# Side-chain substitutions in a minibinder against an IclR-ED domain-containing protein

The binder covered a largely helical patch on its target, an IclR-ED domain-containing protein from Pseudomonadota. Aliphatic side chains and a tryptophan made much of this surface hydrophobic, with arginines and glutamines alongside. Every structure and binding effect described here was computed, not measured.

Target sequence: MALTDPLYRAGQAVLAREPQDNTALLLHNLYEDKVLCILKAGPDVLECGGQRITIRRARGIPFPLFHGAASLALLPWLPAQRILQTYLQSPKAIAGAGLGNDWEGFRHAMAAVRRTGYATSSGTITPLLSGVAVPILSPSGRLLGSLARTMPTETLTPGAEAEHARTLRVLAQLVAHACCDASAARRGDAEMASPQRSASRKRPLHPQDECPNEKQQDERTPGDTGIGRGRRGWRGNIPDPGHR

Starting binder, 71 residues: SKEEFYEIFDRLFDRAVDDMKKMSPEEREDVLWEIVMEMMDYVDPSEYTEEELKEVASEVEYRGRRREAAL

Predicted structure:
């Protein structure tokens, strides 16, 4: 399956030659409601403050749509009902991850990621490691996957964050282009894109939504912090149980 | 009821109309997305099943596309 997957093959072609200076690139797709890393370019181990840290996300462990930068680079580009469903299934875990204590907080976190075009996380998957991730969008705006770079947290300054986001966007566009060209060459062109609902990469209307008195919601660092807990807070709305 | 969700959606949409008229179609997509997301603030989850919430979200997205096209 993975060896013939157009996204995997495009990732191999584009990412294999990228320089990796104590960072790694991770390519992800969405399988049902879980996020899986399907390709890593770079080392298996990063040097972090004198320690050697194994990149755990690269082992194909399935993760929820709200857990970590690579997941948060997918979720806001899914249809609104998928985002709502994700929240309702795990509200306590989402709150524990610092993504909002109620639906309003969570949707603001999702909007912030869409507005900036990338997501970050620190220590969520592995202590001492951080990630920056972007969505991979086809030319028609269809969500294909996400591309993340993982690095030692100590190196993720605001300037480095901006630079990683910029280079990841370029790489993600190259992957999307290669993915669409390979599919077209292989089978003519048989895919049908229904109504365009998932891909909008423009700035949201937030500053124009109303007067400058907007809710203080920091849109720079969505999705941060540790592992979620059980869920609570809603009287009759109990999402699927977490494994923890 | 569905009618209450449509009324809430329309009020949120009306609030954004003047701004959306100044926007590209792509920018309007983001606004529509935010309107649907904000409409869900008015949902009491204890009153609905997960399937009912999915249906409402899909129906208001369709309504939004139709209204956006009329701008």
């Amino acid at each position: 399956m993975a060896l013939t997957d157009p996204l995997y093959r495009a990732g191999q072609a584009v990412l294999a030659r990228e320089p990796q200076d104590n960072t790694a690139l991770l390519l992800h797709n969405l399988y049902e409601d879980k996020v899986l890393c399907i390709l890593k370019a770079g080392p298996d181990v990063l040097e972090c403050g004198g320690q050697r840290i194994t990149i755990r996300r690269a082992r194909g462990i399935p993760f929820p749509l709200f857990h970590g930068a690579a997941s948060l680079a997918l979720l806001p580009w899914l249809p609104a009902q998928r985002i709502l469903q994700t929240y309702l299934q795990s509200p306590k875990a989402i709150a524990g991850a610092g993504l909002g204590n109620d639906w309003e907080g969570f949707r603001h976190a999702m909007a912030a990621v869409r507005r900036t075009g990338y997501a970050t996380s620190s220590g969520t998957i592995t202590p001492l490691l951080s990630g920056v991730a972007v969505p991979i969008l086809s030319p028609s705006g269809r969500l294909l996957g996400s591309l993340a770079r993982t690095m030692p947290t100590e190196t993720l300054t605001p300037g480095a964050e901006a630079e990683h986001a910029r280079t990841l966007r370029v790489l993600a566009q190259l992957v999307a282009h290669a993915c669409c060209d390979a599919s077209a060459a292989r089978r003519g062109d048989a895919e049908m894109a229904s109504p365009q609902r998932s891909a909008s990469r423009k700035r949201p209307l937030h500053p124009q939504d109303e007067c400058p008195n907007e809710k203080q919601q920091d849109e720079r660092t969505p999705g941060d912090t540790g592992i979620g807990r059980g869920r609570r807070g809603w009287r009759g709305n109990i999402p699927d149980p977490g494994h923890r | 009821s569905k009618e209450e969700f449509y009324e809430i959606f329309d009020r949120l949409f009306d609030r954004a109309v003047d701004d959306m008229k100044k926007m590209s179609p792509e920018e309007r997509e983001d606004v529509l997305w935010e309107i649907v997301m904000e409409m869900m603030d008015y949902v009491d989850p204890s009153e609905y099943t997960e399937e009912e919430l999915k249906e409402v979200a899909s129906e208001v997205e369709y309504r939004g596309r139709r209204r956006e096209a009329a701008l």

Each variant was made from the best design so far and compared with it. I call that design the reference, and initially it was the starting binder.

## D19E

Binder D19, in helix 1, had no consistent contact with the target. The predicted call for D19E was essentially no effect on binding. The binder shifted, but glutamate found no partner either, as might be expected when the charge stays the same and only a methylene is added.

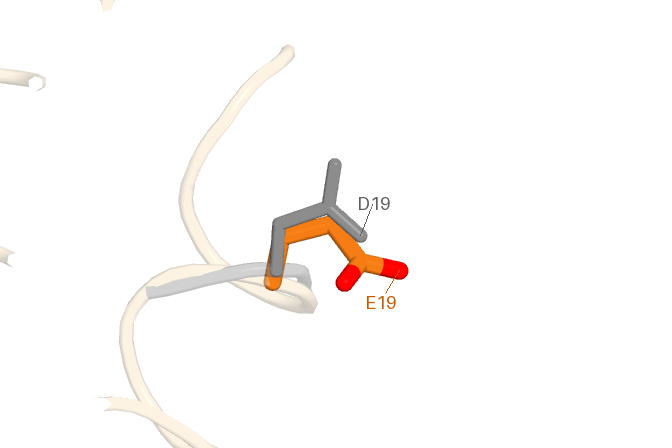
D19E, with the old side chain gray and the new one orange; target residues, otherwise blue, are too distant to appear. The close-ups each come from a single predicted structure, whose polar contacts are dashed; some don't hold up in repeat predictions, and the text doesn't count them.

## M37L, P45F and K54H

Binder M37, in helix 2, lay against target A80, I83, W103 and R107, with a backbone hydrogen bond to W103. Loop residue P45 rested on target L88, and K54 in helix 3 grazed target Q81 and Q85. Compared with the reference, the triple substitution produced far looser predicted binding. No reliable binding arrangement emerged. Two hydrophobic contacts may have been disturbed, but the blame could not be divided.

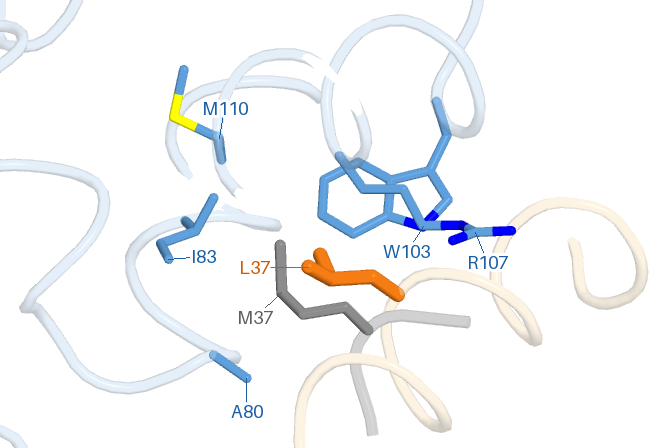
M37L overlaid on the earlier complex, with target A80, I83, W103, R107 and M110.

## P45L, E61A and E68M

Binder P45 touched target L88. In helix 3, E61 only brushed target P79 and A80, and E68 had no regular partner. These substitutions rendered the binder less potent in predicted binding. The variant could not be placed with confidence. Proline restricts the backbone, so losing it may have loosened the loop, though the two lost charges could also have mattered.

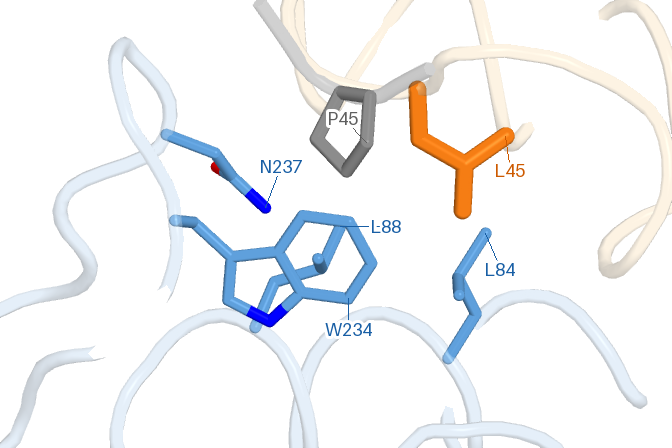
P45L overlaid on the earlier complex, with target L84, L88, W234 and N237.

## E29D

Binder E29 sat in helix 2 without a lasting target contact. For E29D, the prediction was about the same binding. The binder's placement changed, but the shorter acid also stayed unengaged, suggesting that side-chain length mattered little here.

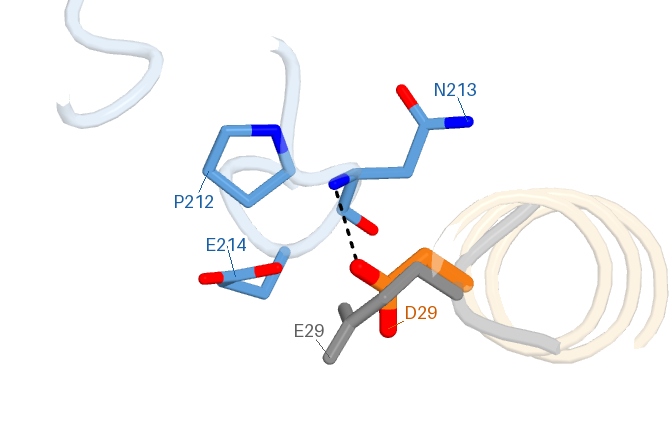
E29D, with target P212, N213 and E214.

## M40L

Binder M40, in helix 2, leaned on target L84 and W103. Set against the reference, M40L produced tighter predicted binding and was carried forward. The binder resettled, with leucine keeping both contacts and adding target A80. Leucine is branched and less flexible than methionine, so it may have filled this hydrophobic spot while giving up less freedom of movement.

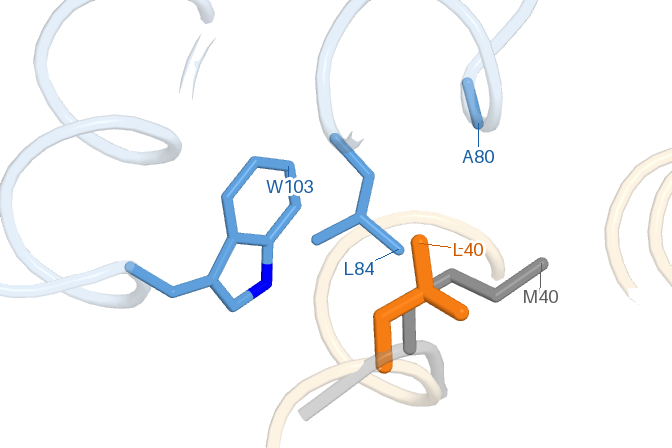
M40L, with target A80, L84 and W103.

## E29K, D30I and A57M

In binder helix 2, E29 now skimmed target R203, while D30 formed a salt bridge with target R114. A57 in helix 3 just reached target Q81. Together, the substitutions made the binder far more potent in predicted binding, and this variant became the reference.

In the shifted complex, K29 had no stable partner, I30 lay against target R115, and M57 met target A80 and Q81. Arginine has a hydrocarbon stem that can support a nonpolar neighbor, so the added packing plausibly outweighed the lost salt bridge. No single substitution could be credited.

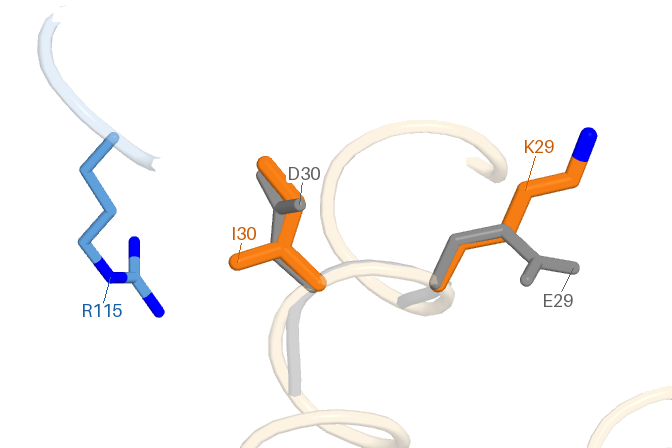
D30I and E29K, with target R115.

## M57V

The newly installed binder M57 contacted target A80 and Q81. The predicted call for M57V was enhanced binding, and valine was kept in the reference. It touched only Q81, but the binder moved so that its L40 regained a lapsed contact with target A80 and its V43 reached target L84. Binder D41 also no longer sat near the like-charged target E104. The smaller side chain probably let the rest of the interface seat better.

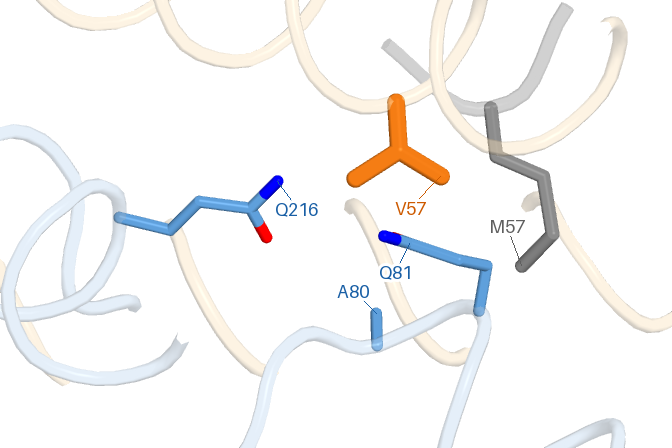
M57V, with target A80, Q81 and Q216.

## R28M, L53I and Y62I

Binder R28 in helix 2 and Y62 in helix 3 had no persistent target contacts, while L53 in helix 3 lightly touched target Q81 and L84. Relative to the reference, the combination gave looser predicted binding.

The binder moved, with I53 settling on target L84, W33 meeting target I83, and E50 hydrogen bonding to target Q85. Those gains did not explain the loss. Two new beta-branched residues may have strained helix 3, or the arginine may have been missed.

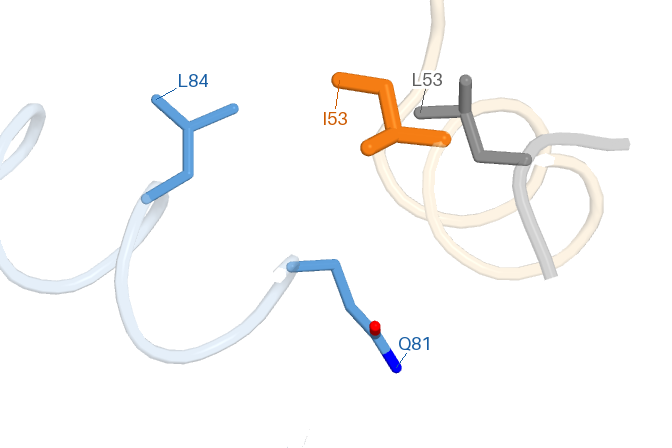
L53I, with target Q81 and L84.

## R28G, P45V and E61K

Of these binder residues, only P45 steadily engaged the target, at L88. The substitutions left the binder far less potent in predicted binding. There was no trustworthy complex to inspect. Glycine in a helix and a loop without its proline could both have added unwanted flexibility, and the charge reversal might have contributed.

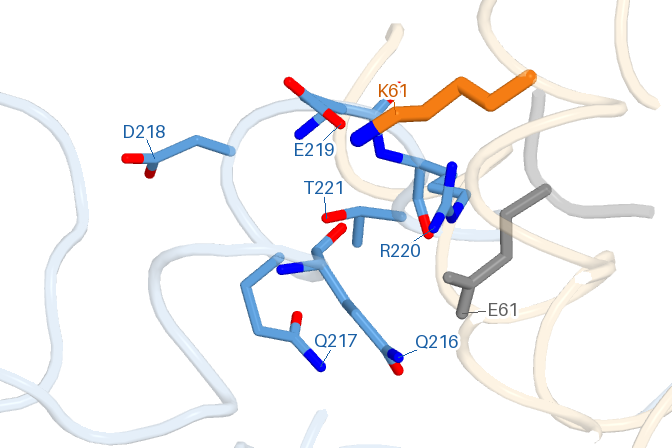
E61K overlaid on the earlier complex, with target Q216 through T221.

## K29S

Binder K29 made only glancing contact with target R220. For K29S, the computed answer was no real change in binding, so lysine stayed. Serine had no regular partner, and a shift brought binder W33 onto target I83. This suggested that the lysine itself was not needed to sustain the earlier triple variant's gain.

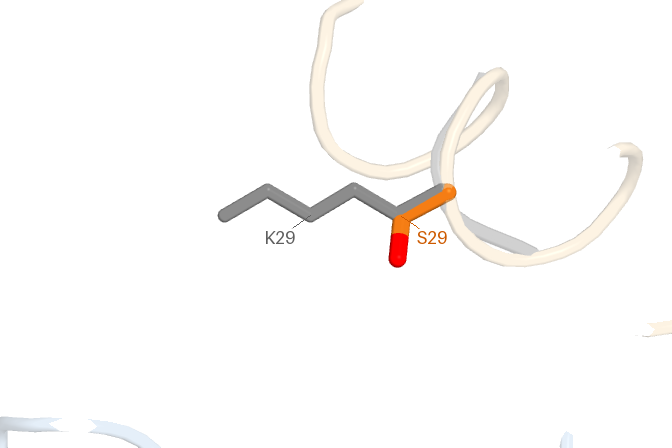
K29S, with no target residue near enough to show.

## E38D

Binder E38, in helix 2, lay along target R107. Compared with the reference, E38D produced much looser predicted binding. Aspartate formed a salt bridge with R107, but the binder shifted, its V43 leaving target L84 and its Y42 meeting target P239. The shorter acid may have pulled the interface out of register to pair its charge, and aspartate also favors helices less than glutamate does. A new salt bridge was no guarantee of improvement.

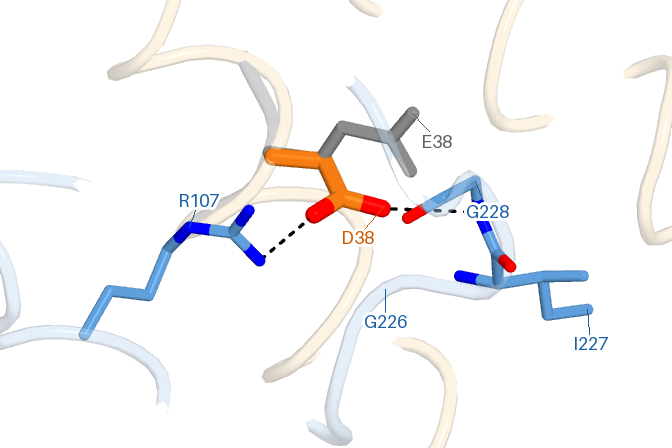
E38D, with target R107, G226, I227 and G228.

## L32Q

Binder L32, in helix 2, made no sustained contact with the target. L32Q rendered the binder neither more nor less potent in predicted binding. Glutamine was likewise unengaged, although binder W33 picked up target I83 as the complex adjusted. A hydrophobic side chain was apparently optional here.

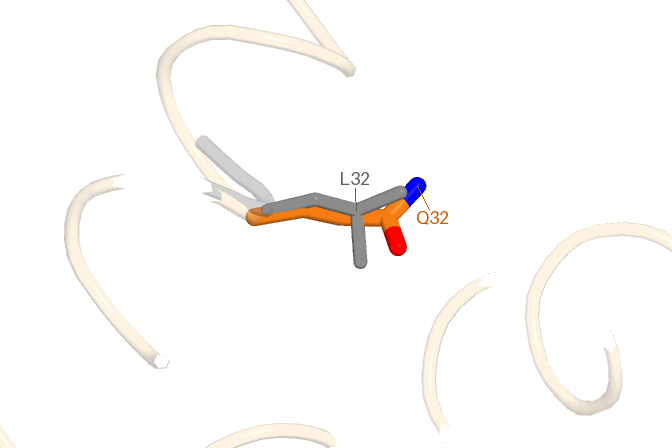
L32Q, with no target residue within drawing range.

## L32M

The reference still carried binder L32, without a target partner. The predicted call for methionine there was roughly unchanged binding. The binder's position altered, but M32 gained no lasting contact. Like leucine and glutamine, methionine is uncharged and comfortable in a helix, which may have been enough.

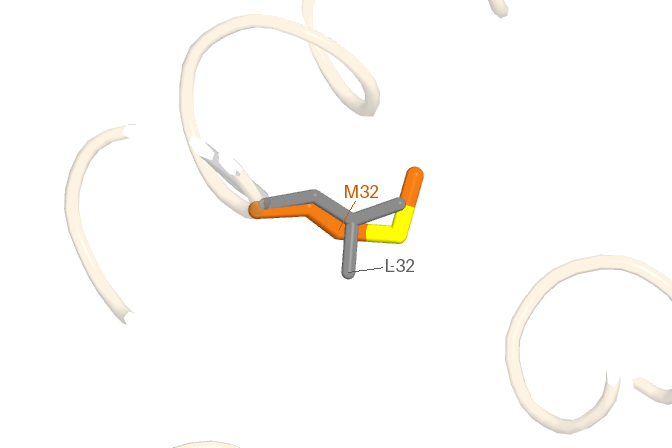
L32M, with no target residue close enough to appear.

## L32D

The same unengaged binder leucine was next replaced by aspartate. Against the reference, L32D gave looser predicted binding. D32 found no partner, and binder W33 reached target I83 in the shifted complex, so the contacts offered no explanation. Unlike glutamine and methionine, aspartate is a poor helix former, and its charge may have been unwelcome in an already acidic binder near target D224.

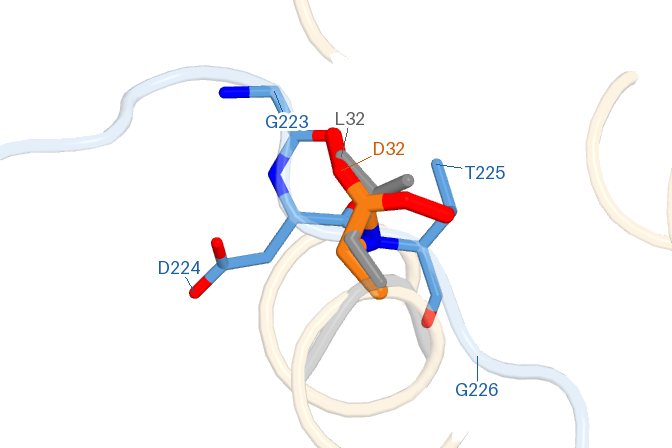
L32D, with target G223, D224, T225 and G226.

## M37L

Binder M37 nestled among target A80, I83, W103 and R107. On its own, M37L made the binder less potent in predicted binding. Leucine lost I83 but kept the other contacts, including the backbone hydrogen bond to W103. As the binder moved, its W33 gained target I83 and its V57 gained target A80, while its V43 lost target L84. The swap that suited position 40 probably lacked the reach needed here.

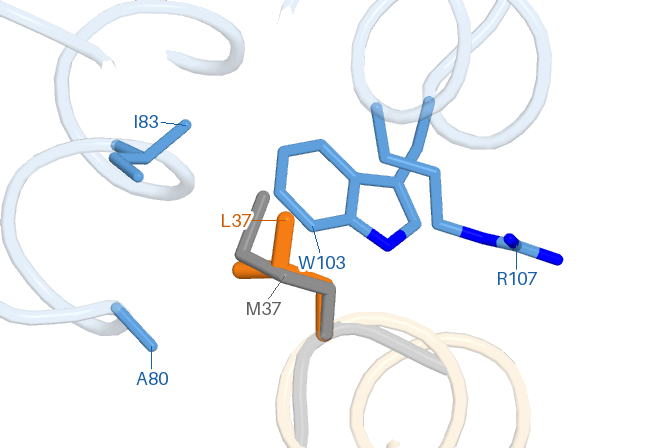
M37L, with target A80, I83, W103 and R107.

## I30K, V31Q and M37G

In binder helix 2, I30 contacted target R115 and loop residues T221, P222 and G223, while V31 met target G223, D224 and I227. M37 occupied its site beside target I83 and W103. For this trio, the prediction was sharply reduced binding. No dependable complex was obtained. Making two hydrophobic residues polar and removing a third side chain likely stripped away much of the helix's packing.

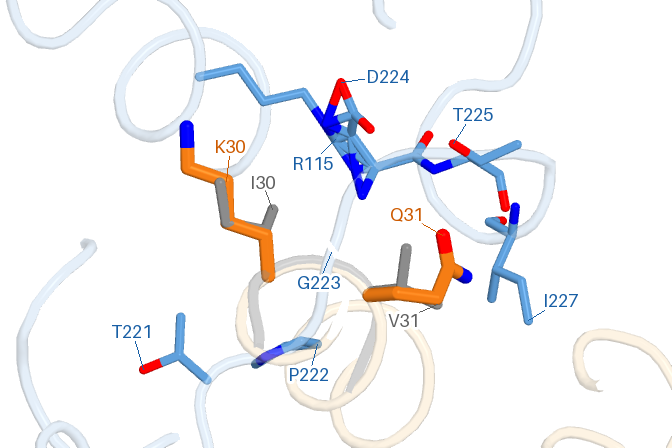
I30K and V31Q overlaid on the earlier complex, with target R115, T221 through T225, and I227.

## R28E

Binder R28 had no steady partner on the target. R28E, compared with the reference, produced far looser predicted binding. Glutamate had no partner either, and in the repositioned binder W33 gained target I83 while V43 lost target L84. These changes hardly accounted for so large an effect. Arginine may have stabilized the acidic binder or balanced its charge, which would also fit the poorer variants containing R28M and R28G.

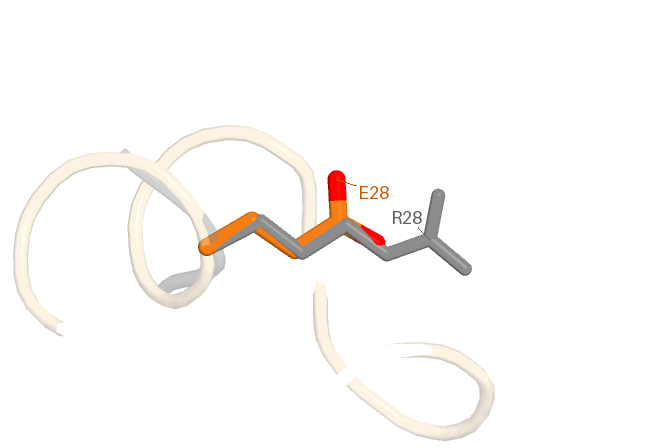
R28E, with no target residue near enough to draw.

## I30D, M37V and E61A

Binder I30 rested on target R115 and T221 through G223, M37 touched target A80, I83, W103 and R107, and E61 had no consistent contact. The substitutions rendered the binder much less potent in predicted binding. Its placement was too uncertain to assign contacts. A charge at position 30 and a short, branched residue at 37 plausibly spoiled two packing sites, though neither effect was isolated.

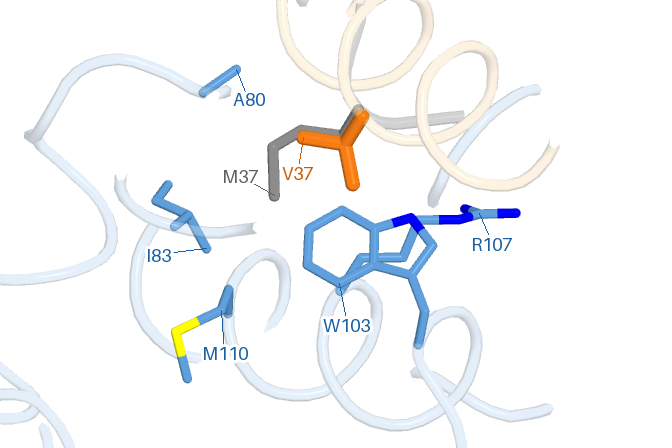
M37V overlaid on the earlier complex, with target A80, I83, W103, R107 and M110.

## The design with E29K, D30I, M40L and A57V

The best design overall was the reference established by M57V. Its predicted binding was far better than the starting binder's, and its interface was modelled with confidence.

Final sequence: SKEEFYEIFDRLFDRAVDDMKKMSPEERKIVLWEIVMEMLDYVDPSEYTEEELKEVVSEVEYRGRRREAAL

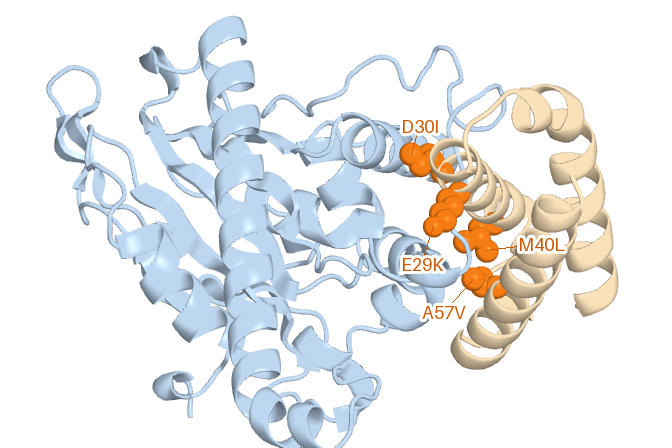
The whole final complex, with the target pale blue, the binder pale orange and side chains that differ from the start as orange spheres.

## What this target wanted from a binder

The predictions favored a hydrophobic face on binder helix 2. Long, flexible M37 reached target I83 and W103, branched L40 fitted among target A80, L84 and W103, and aromatic W33, never varied, covered target P76, M110, A111 and R114. Nonpolar I30 and V31 met the target loop around G223.

Acidic residues flanked that face, with binder E34 and D41 pairing with target R115 and R107 respectively, and glutamate strongly preferred to aspartate at binder position 38. In helix 3, compact valine at 57 was favored over methionine opposite target Q81. In the binder loop, V43 and P45 covered target L84 and L88. Every variant lacking that proline fared worse, although each carried other substitutions too.

Binder positions 29 and 32 tolerated some variety. The predictions argued against shortening M37, placing aspartate at 32 or 38, or reversing the charge of R28, which mattered even without a steady target contact.